A nanobody against a bacterial DUF2442 domain-containing protein

The starting design is a nanobody that sits across the strands and adjoining loops of a bacterial DUF2442 domain-containing protein. All structures and binding effects here are computed estimates, awaiting experimental confirmation.

Target: MKIAAVVPLEDHILFVEAEDGSTGVFDLTPYLAAEAFAPLQDHAEFLAVHNGGYFLEWPCGADLSADTIEANLKAVPPDIA

Starting design: QVQLQESGGGLVQPGGSLRLSCAASGFTFKDYLFSWVRQAPGEGREWVSTIASKSGTTYYADSVKGRFTIARDNVKNTLYLLMDSLKSDDTAVYYCARKEGNYANDWYWGQGTQVTVSS

Backbone model:
């Protein structure tokens, strides 16, 4: 999966749009127990997510592969606007 | 160069409705994902709603789901937020936001439009 866009939502949820147009949400909460991800409990840090295409990264040094996101993504069907 | 300008805010009674607009210029509107974010006095920013660029998929914060509708008009380069059943807790400055590219400053924000819900 290649990530086209990422938006931090409420709590620790990310909205993810893939290059193929598929969309879903990813809950980062289970990862916050890991030392590398603990700084993301600060909401300002969480909001600073950067899309690397095949990974996401944060200024604190946390990163998350697109493969991991894809494996745990809860798909959201497209709405016709 | 890149401009986002919100409008349509105002003072309304609880239960009232408003339509916010965000006029965009200086970039190819249809290629970008947009969000509405609000900020009440003394509070942090709160995400409200997002509309995807490719799929048109919409997603809403639980606090506004069923009451707010995000929409985009790629011909008029305008983002909308239709707000119904407004509550005092919806009082805030509302911003439309565009995500920058992968390596730029993460967000462009407009100047915001004030929504005040009080009797």
């Amino acid at each position: 999966m290649k990530i086209a866009a990422v938006v931090p939502l409420e709590d620790h949820i990310l909205f993810v749009e893939a290059e193929d147009g598929s969309t879903g949400v990813f809950d980062l909460t289970p990862y916050l127990a890991a030392e590398a991800f603990a700084p993301l409990q600060d909401h300002a840090e969480f909001l600073a997510v950067h899309n690397g295409g095949y990974f996401l990264e944060w200024p604190c040094g946390a990163d998350l592969s697109a493969d991991t996101i894809e494996a745990n993504l809860k798909a959201v069907p497209p709405d016709i606007a | 160069q890149v401009q986002l300008q919100e409008s349509g805010g105002g003072l309304v009674q609880p239960g009232g409705s408003l339509r916010l607009s965000c006029a965009a210029s200086g970039f190819t509107f249809k290629d970008y994902l947009f969000s509405w974010v609000r900020q009440a006095p003394g509070e942090g920013r709160e995400w409200v709603s997002t509309i995807a660029s490719k799929s048109g998929t919409t997603y809403y914060a639980d606090s506004v789901k069923g009451r707010f509708t995000i929409a985009r008009d790629n011909v008029k380069n305008t983002l909308y937020l239709l707000m119904d059943s407004l509550k005092s807790d919806d009082t805030a400055v509302y911003y439309c936001a565009r995500k920058e590219g992968n390596y730029a400053n993460d967000w462009y924000w407009g100047q915001g439009t004030q929504v005040t819900v009080s009797s």

Numbering is sequential along each chain, without an antibody scheme. Binder Leu33, Trp47, Thr50, Ala52, Tyr59 and Trp107 cover a hydrophobic patch around target Val7, Leu9 and Phe15. The binder's CDR2 loop hydrogen-bonds to target Glu17, while CDR3 meets target His50 and Asn51.

Each candidate is built on and compared with the reference, the best design so far; its mutations carry forward only if it becomes the reference. Mutated residues are always the binder's, and their contact partners the target's.

The first candidate has glycine in place of Ala52, which touches Phe15, and alanine in place of Ser53, which hydrogen-bonds to Glu17. The computed effect on binding is about neutral. Gly52 only grazes the target, but the Ala53 backbone bonds to Glu17, perhaps making the hydroxyl dispensable.

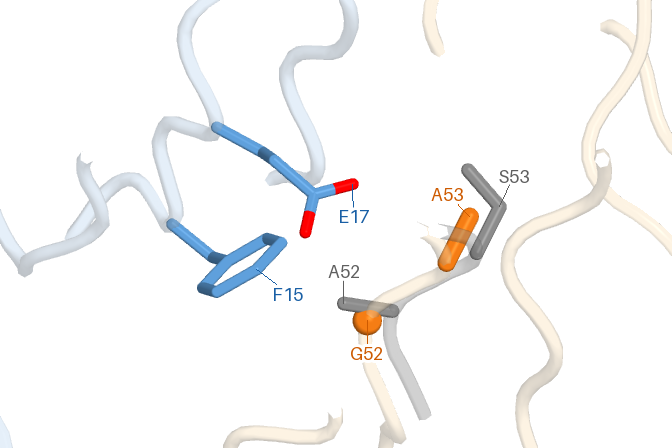
Gly52 and Ala53 near target Phe15 and Glu17, with old side chains gray, new ones orange and target residues blue. Only one of the repeated predictions is pictured each time, with dashes for its possible hydrogen bonds; the discussion ignores those that don't recur across predictions.

Next come isoleucine in place of Thr50, which touches Phe15, and glutamate in place of Lys54, which meets Glu17 and Gly21. The interface is predicted to strengthen, and this becomes the reference. Ile50 also reaches Val7 and Leu9, while Glu54 keeps the old contacts. Wider hydrophobic coverage may help, though neither mutation is tested alone.

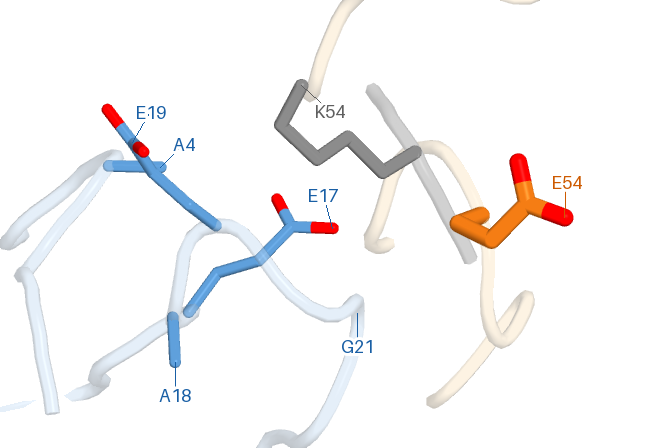
Glutamate in place of Lys54, near target Glu17, Glu19 and Gly21.

Tyrosine in place of Leu33, which lies against Val7 and Phe15, accompanies aspartate in place of Asn102, which pairs backbones with Asn51. According to the prediction, this candidate binds far worse. No reliable pose emerges, so contacts cannot explain why.

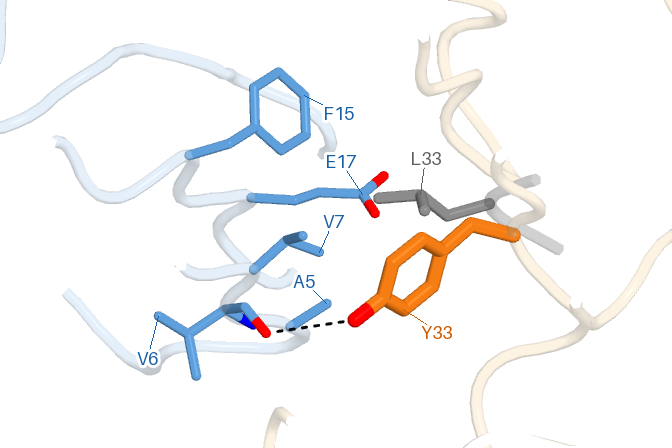
Tyrosine in place of Leu33, near target Val7 and Phe15.

Leucine in place of Ile50, on the hydrophobic patch, comes with arginine in place of Ser55, which bonds to Thr23. The target should be bound about as well, by computation, so the reference stands. Leu50 loses Leu9 and binder Glu54 its bond to Glu17, possibly offset by Arg55 reaching Gly21 and the Asp20 backbone.

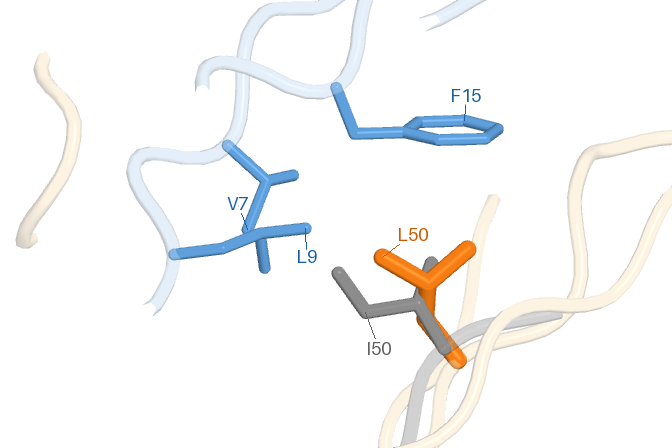
Leucine in place of Ile50, near target Val7, Leu9 and Phe15.

Phenylalanine in place of Lys99, which skims Ala5 through Val7, joins tyrosine in place of Asn102, the partner of Asn51. They are predicted to make a far poorer binder. Its placement is uncertain; the rings may be hard to accommodate.

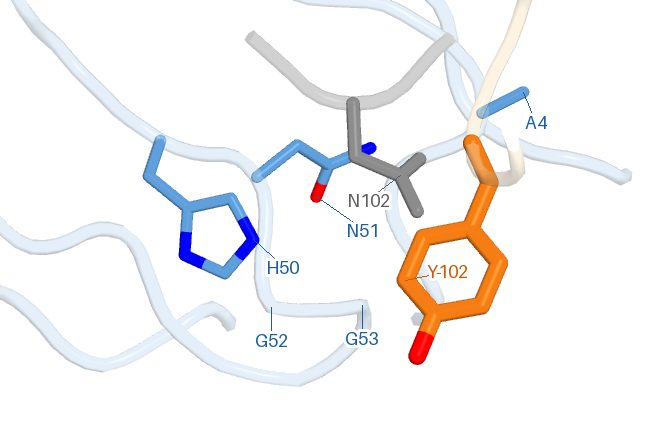
Tyrosine in place of Asn102, overlaid on the reference pose near target His50 and Asn51.

Another candidate has isoleucine in place of Phe29 and serine in place of Glu100, both without steady target contact, plus lysine in place of Glu54, beside Glu17 and Gly21. The modelled outcome is improved engagement, giving a new reference. Lys54 forms a salt bridge with Glu19, and a positive charge plausibly suits this acidic edge. Binder Asn102 gains a hydrogen bond to Asn51. Ile29 and Ser100 make no lasting contact but could act indirectly.

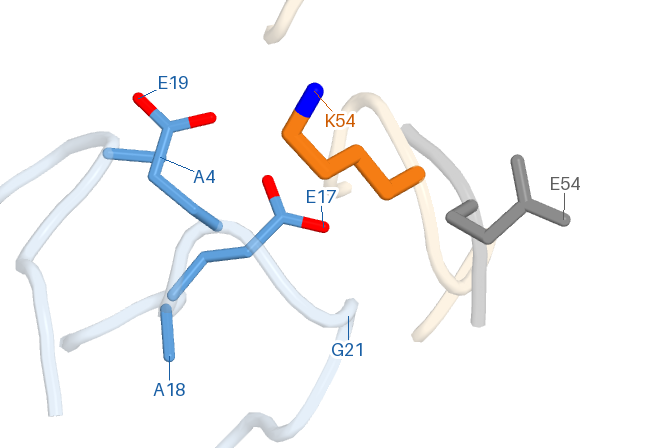
Lysine in place of Glu54, near target Glu17, Glu19 and Gly21.

Threonine in place of Ile50, on the hydrophobic patch, is paired with valine in place of Tyr59, which covers Leu9, Phe15, Val25 and Val76. The computed effect on binding is strongly positive, and this becomes the reference. Thr50 retains only Phe15 and Val59 gives up Val25, but binder Thr57 now touches Phe15 and bonds to Thr23, while binder Lys54 bonds to the Glu19 backbone. Smaller side chains may let CDR2 settle more closely.

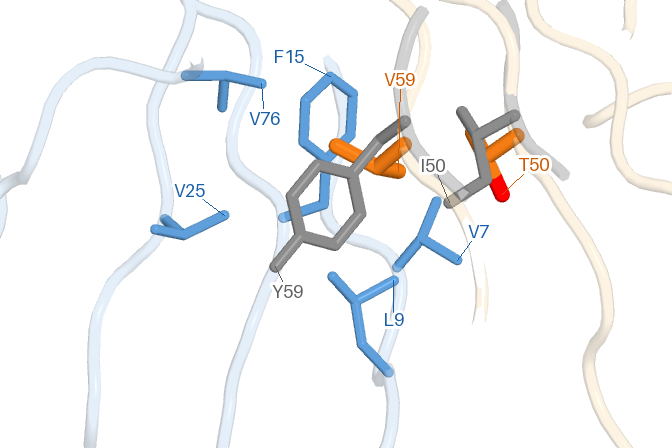
The new Thr50 and Val59 near target Leu9, Phe15 and Val76.

Histidine in place of Ala52, against Phe15, comes with glutamate in place of Ala104, which touches Ala48 and pairs backbones with Val49. The interface is predicted to become much weaker. No dependable pose is found; either alanine may occupy a tight space.

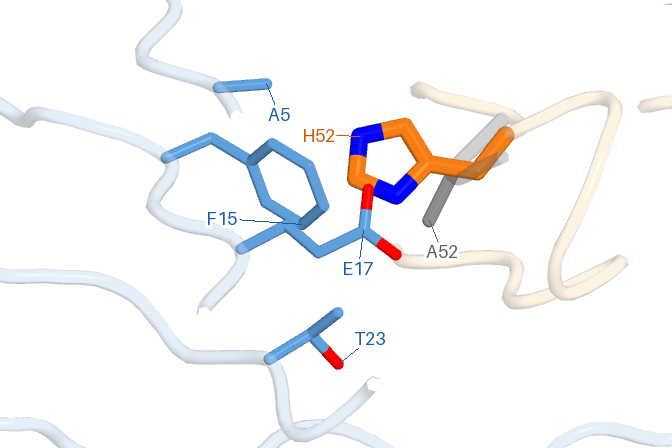
Histidine in place of Ala52, near target Phe15 and Glu17.

The next candidate has valine in place of Thr57, tyrosine in place of Val59 and arginine in place of Ala104, whose partners include Thr23, Phe15 and Val49 respectively. Prediction has it binding far worse. Tyr59 regains Val25, but Val57, lacking a hydroxyl, keeps only Val76. Arg104 finds no steady partner and binder Asn102 releases Asn51, suggesting that CDR3 is displaced.

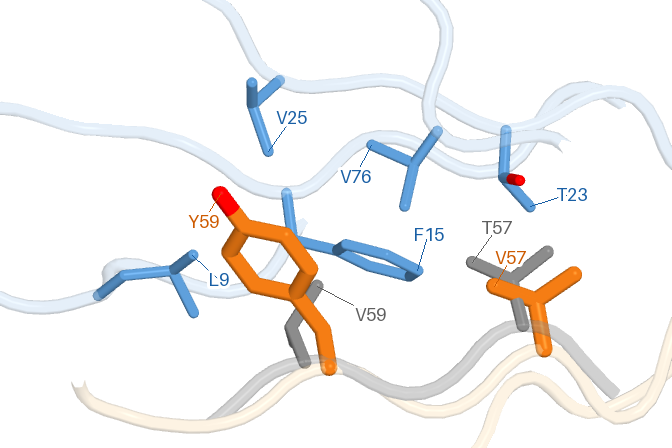
The new Val57 and Tyr59 near target Phe15, Thr23 and Val76.

Lysine in place of Ala52, against Phe15, accompanies asparagine in place of Tyr103, which rests on His50. The target is expected to be bound far less well. The pose is unresolved, though crowding at position 52 would fit both lysine and histidine.

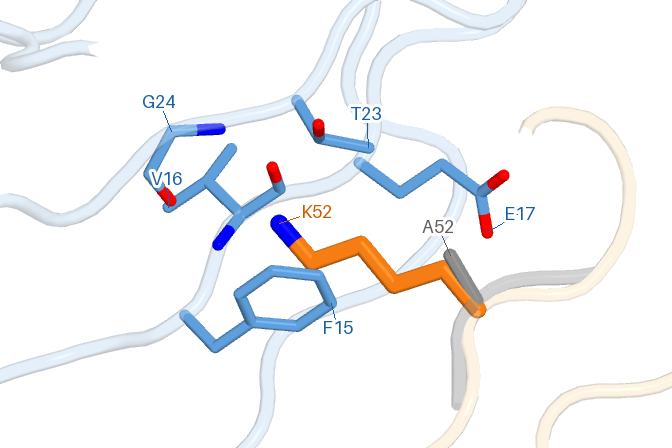
Lysine in place of Ala52, overlaid on the reference pose near target Phe15 and Glu17.

Tyrosine in place of Ser53 and serine in place of Thr58 alter residues hydrogen-bonded to Glu17 and Asp79 respectively. The predicted result is a much poorer binder. Both positions lose those bonds. The ring may not fit, and serine may hold its hydroxyl less firmly than threonine.

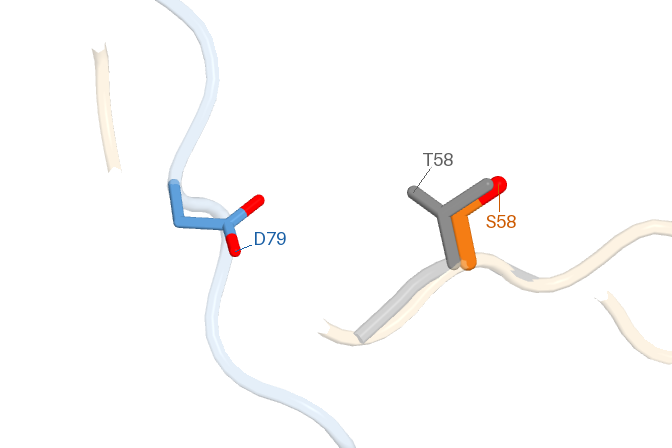
Serine in place of Thr58, near target Asp79.

Tyrosine in place of Lys54, leucine in place of Thr57 and alanine in place of Tyr103 change the partners of Glu19, Thr23 and His50. The modelled outcome is a loss of engagement. Tyr54 and Leu57 still pack, but the hydrogen bonds to Glu19 and Thr23 disappear from these positions, and Ala103 scarcely reaches His50. Any of these could contribute.

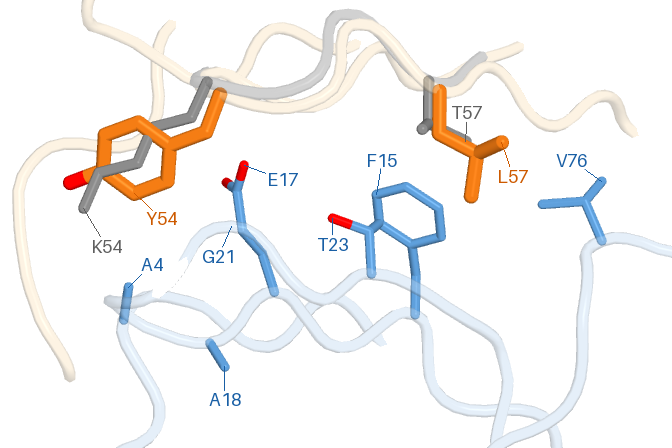
The new Tyr54 and Leu57 near target Phe15, Glu17 and Thr23.

Arginine in place of Ser53, bonded to Glu17, joins leucine in place of Thr58, bonded to Asp79. The computed effect on binding is negative. Arg53 keeps its backbone bond and forms a salt bridge with Glu17, whereas Leu58 merely touches Asp79, probably a poor match for a carboxylate.

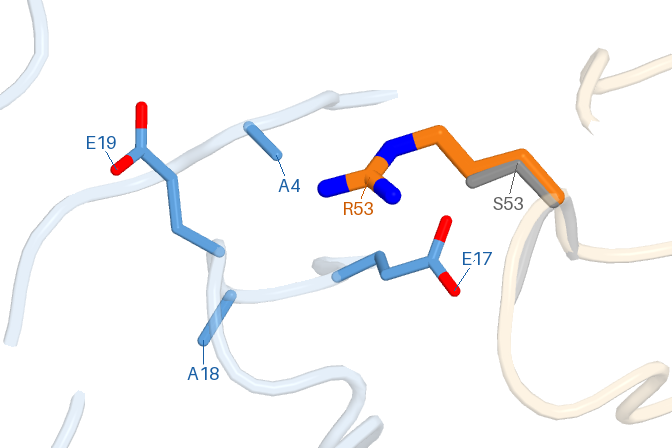
Arginine in place of Ser53, near target Glu17.

In CDR3, serine in place of Asn102, glutamine in place of Tyr103 and isoleucine in place of Ala104 rework the stretch facing Ala48 through Asn51. The interface is predicted to weaken greatly. Gln103 bonds to His50 and Asn51, and Ile104 finds hydrophobic neighbours, but the backbone pairings with Val49 and Asn51 vanish. The new contacts apparently cannot replace them.

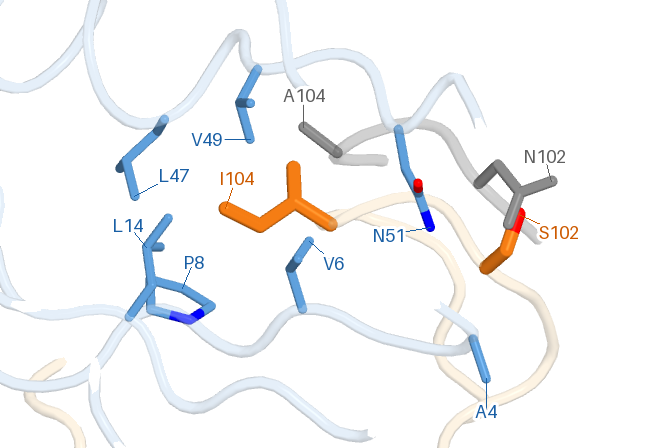
The new Ser102 and Ile104 near target Val49 and Asn51.

Threonine in place of Ser55, which only brushes the target, comes with asparagine in place of Thr58 and leucine in place of Asn102, bonded to Asp79 and Asn51. By prediction, this candidate binds far worse. Thr55 touches Gly21 and Leu102 preserves the backbone pairing, but the additional bond to Asn51 and the bond to Asp79 are gone, a likely cost.

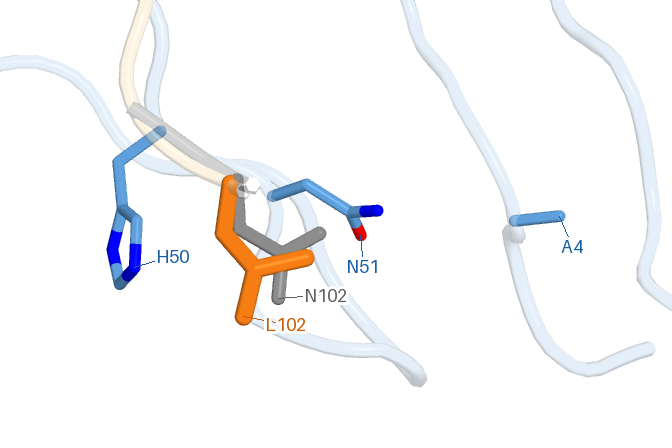
Leucine in place of Asn102, near target His50 and Asn51.

Phenylalanine in place of Thr50 and tryptophan in place of Val59, both against Phe15, accompany arginine in place of Thr58, bonded to Asp79. The target is expected to be held much more weakly. The rings cover the patch and Arg58 forms a salt bridge with Asp79, yet binder Ala52 leaves Phe15. The bulk may prop CDR2 out of position.

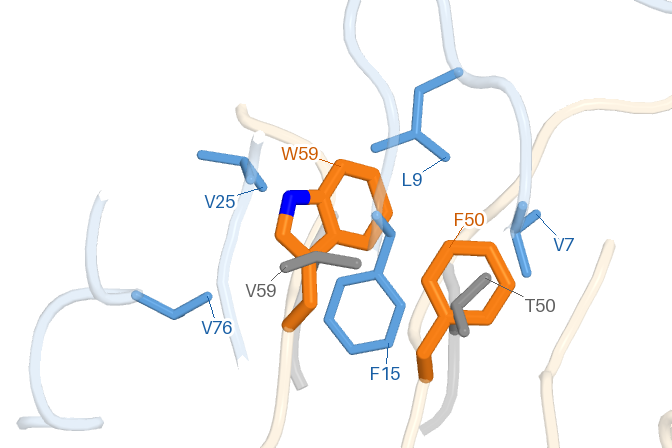
The new Phe50 and Trp59 near target Val7, Leu9 and Phe15.

Arginine in place of Ser35, which grazes Val7, joins glycine in place of Ser55, loosely beside Glu17, Gly21 and Thr23. They are predicted to leave a far poorer binder. Arg35 gains nothing, Gly55 has no steady contact, and binder Lys54 loses its bond to the Glu19 backbone. These modest changes hardly explain so large a loss.

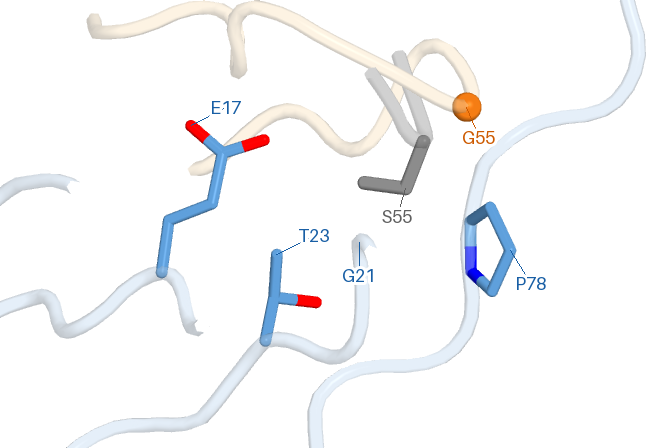
Glycine in place of Ser55, near target Gly21 and Thr23.

Tyrosine in place of Thr58 and isoleucine in place of Asn102 alter the residues bonded to Asp79 and Asn51. The modelled outcome is a large loss of engagement. Tyr58 moves to Ile80, and Ile102 keeps its backbone pairing but not the additional bond to Asn51, again suggesting that these polar contacts matter.

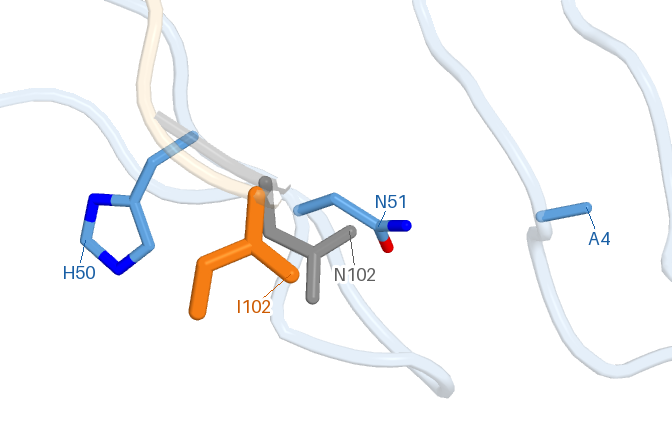
Isoleucine in place of Asn102, near target His50 and Asn51.

The best design overall is the candidate that introduces Val59, predicted to bind far better than the start. With Thr50 and Lys54 restored, it differs only by isoleucine in place of Phe29, valine in place of Tyr59 and serine in place of Glu100.

Final design: QVQLQESGGGLVQPGGSLRLSCAASGFTIKDYLFSWVRQAPGEGREWVSTIASKSGTTVYADSVKGRFTIARDNVKNTLYLLMDSLKSDDTAVYYCARKSGNYANDWYWGQGTQVTVSS

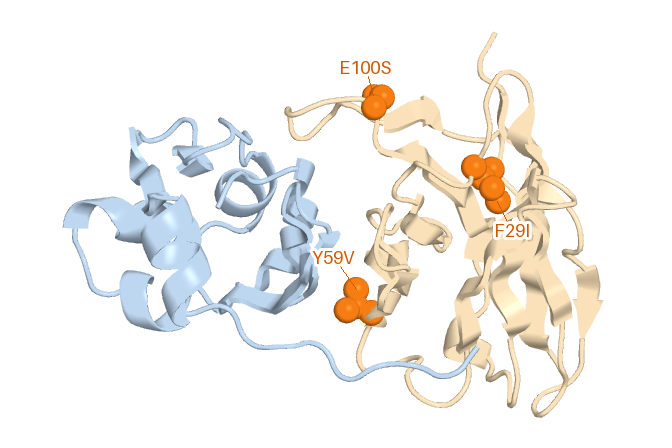
The final complex, with the target pale blue, the binder pale orange and side chains that differ from the start as orange spheres.

The predictions favor covering target Val7, Leu9 and Phe15 with binder Leu33, Trp47 and Trp107, alongside compact residues at 50 and 59 and a very small one at 52. Around that patch they favor polar binder residues: a small one at 53 facing Glu17, lysine at 54 near Glu19, and threonines at 57 and 58 for Thr23 and Asp79. In CDR3, they favor Asn102, Tyr103 and Ala104, with the backbone paired to target Val49 and Asn51. They disfavor bulk at binder positions 52, 53 and 104, and trading hydrogen bonds for extra packing. Because the mutations come in groups, each single-position preference remains an inference.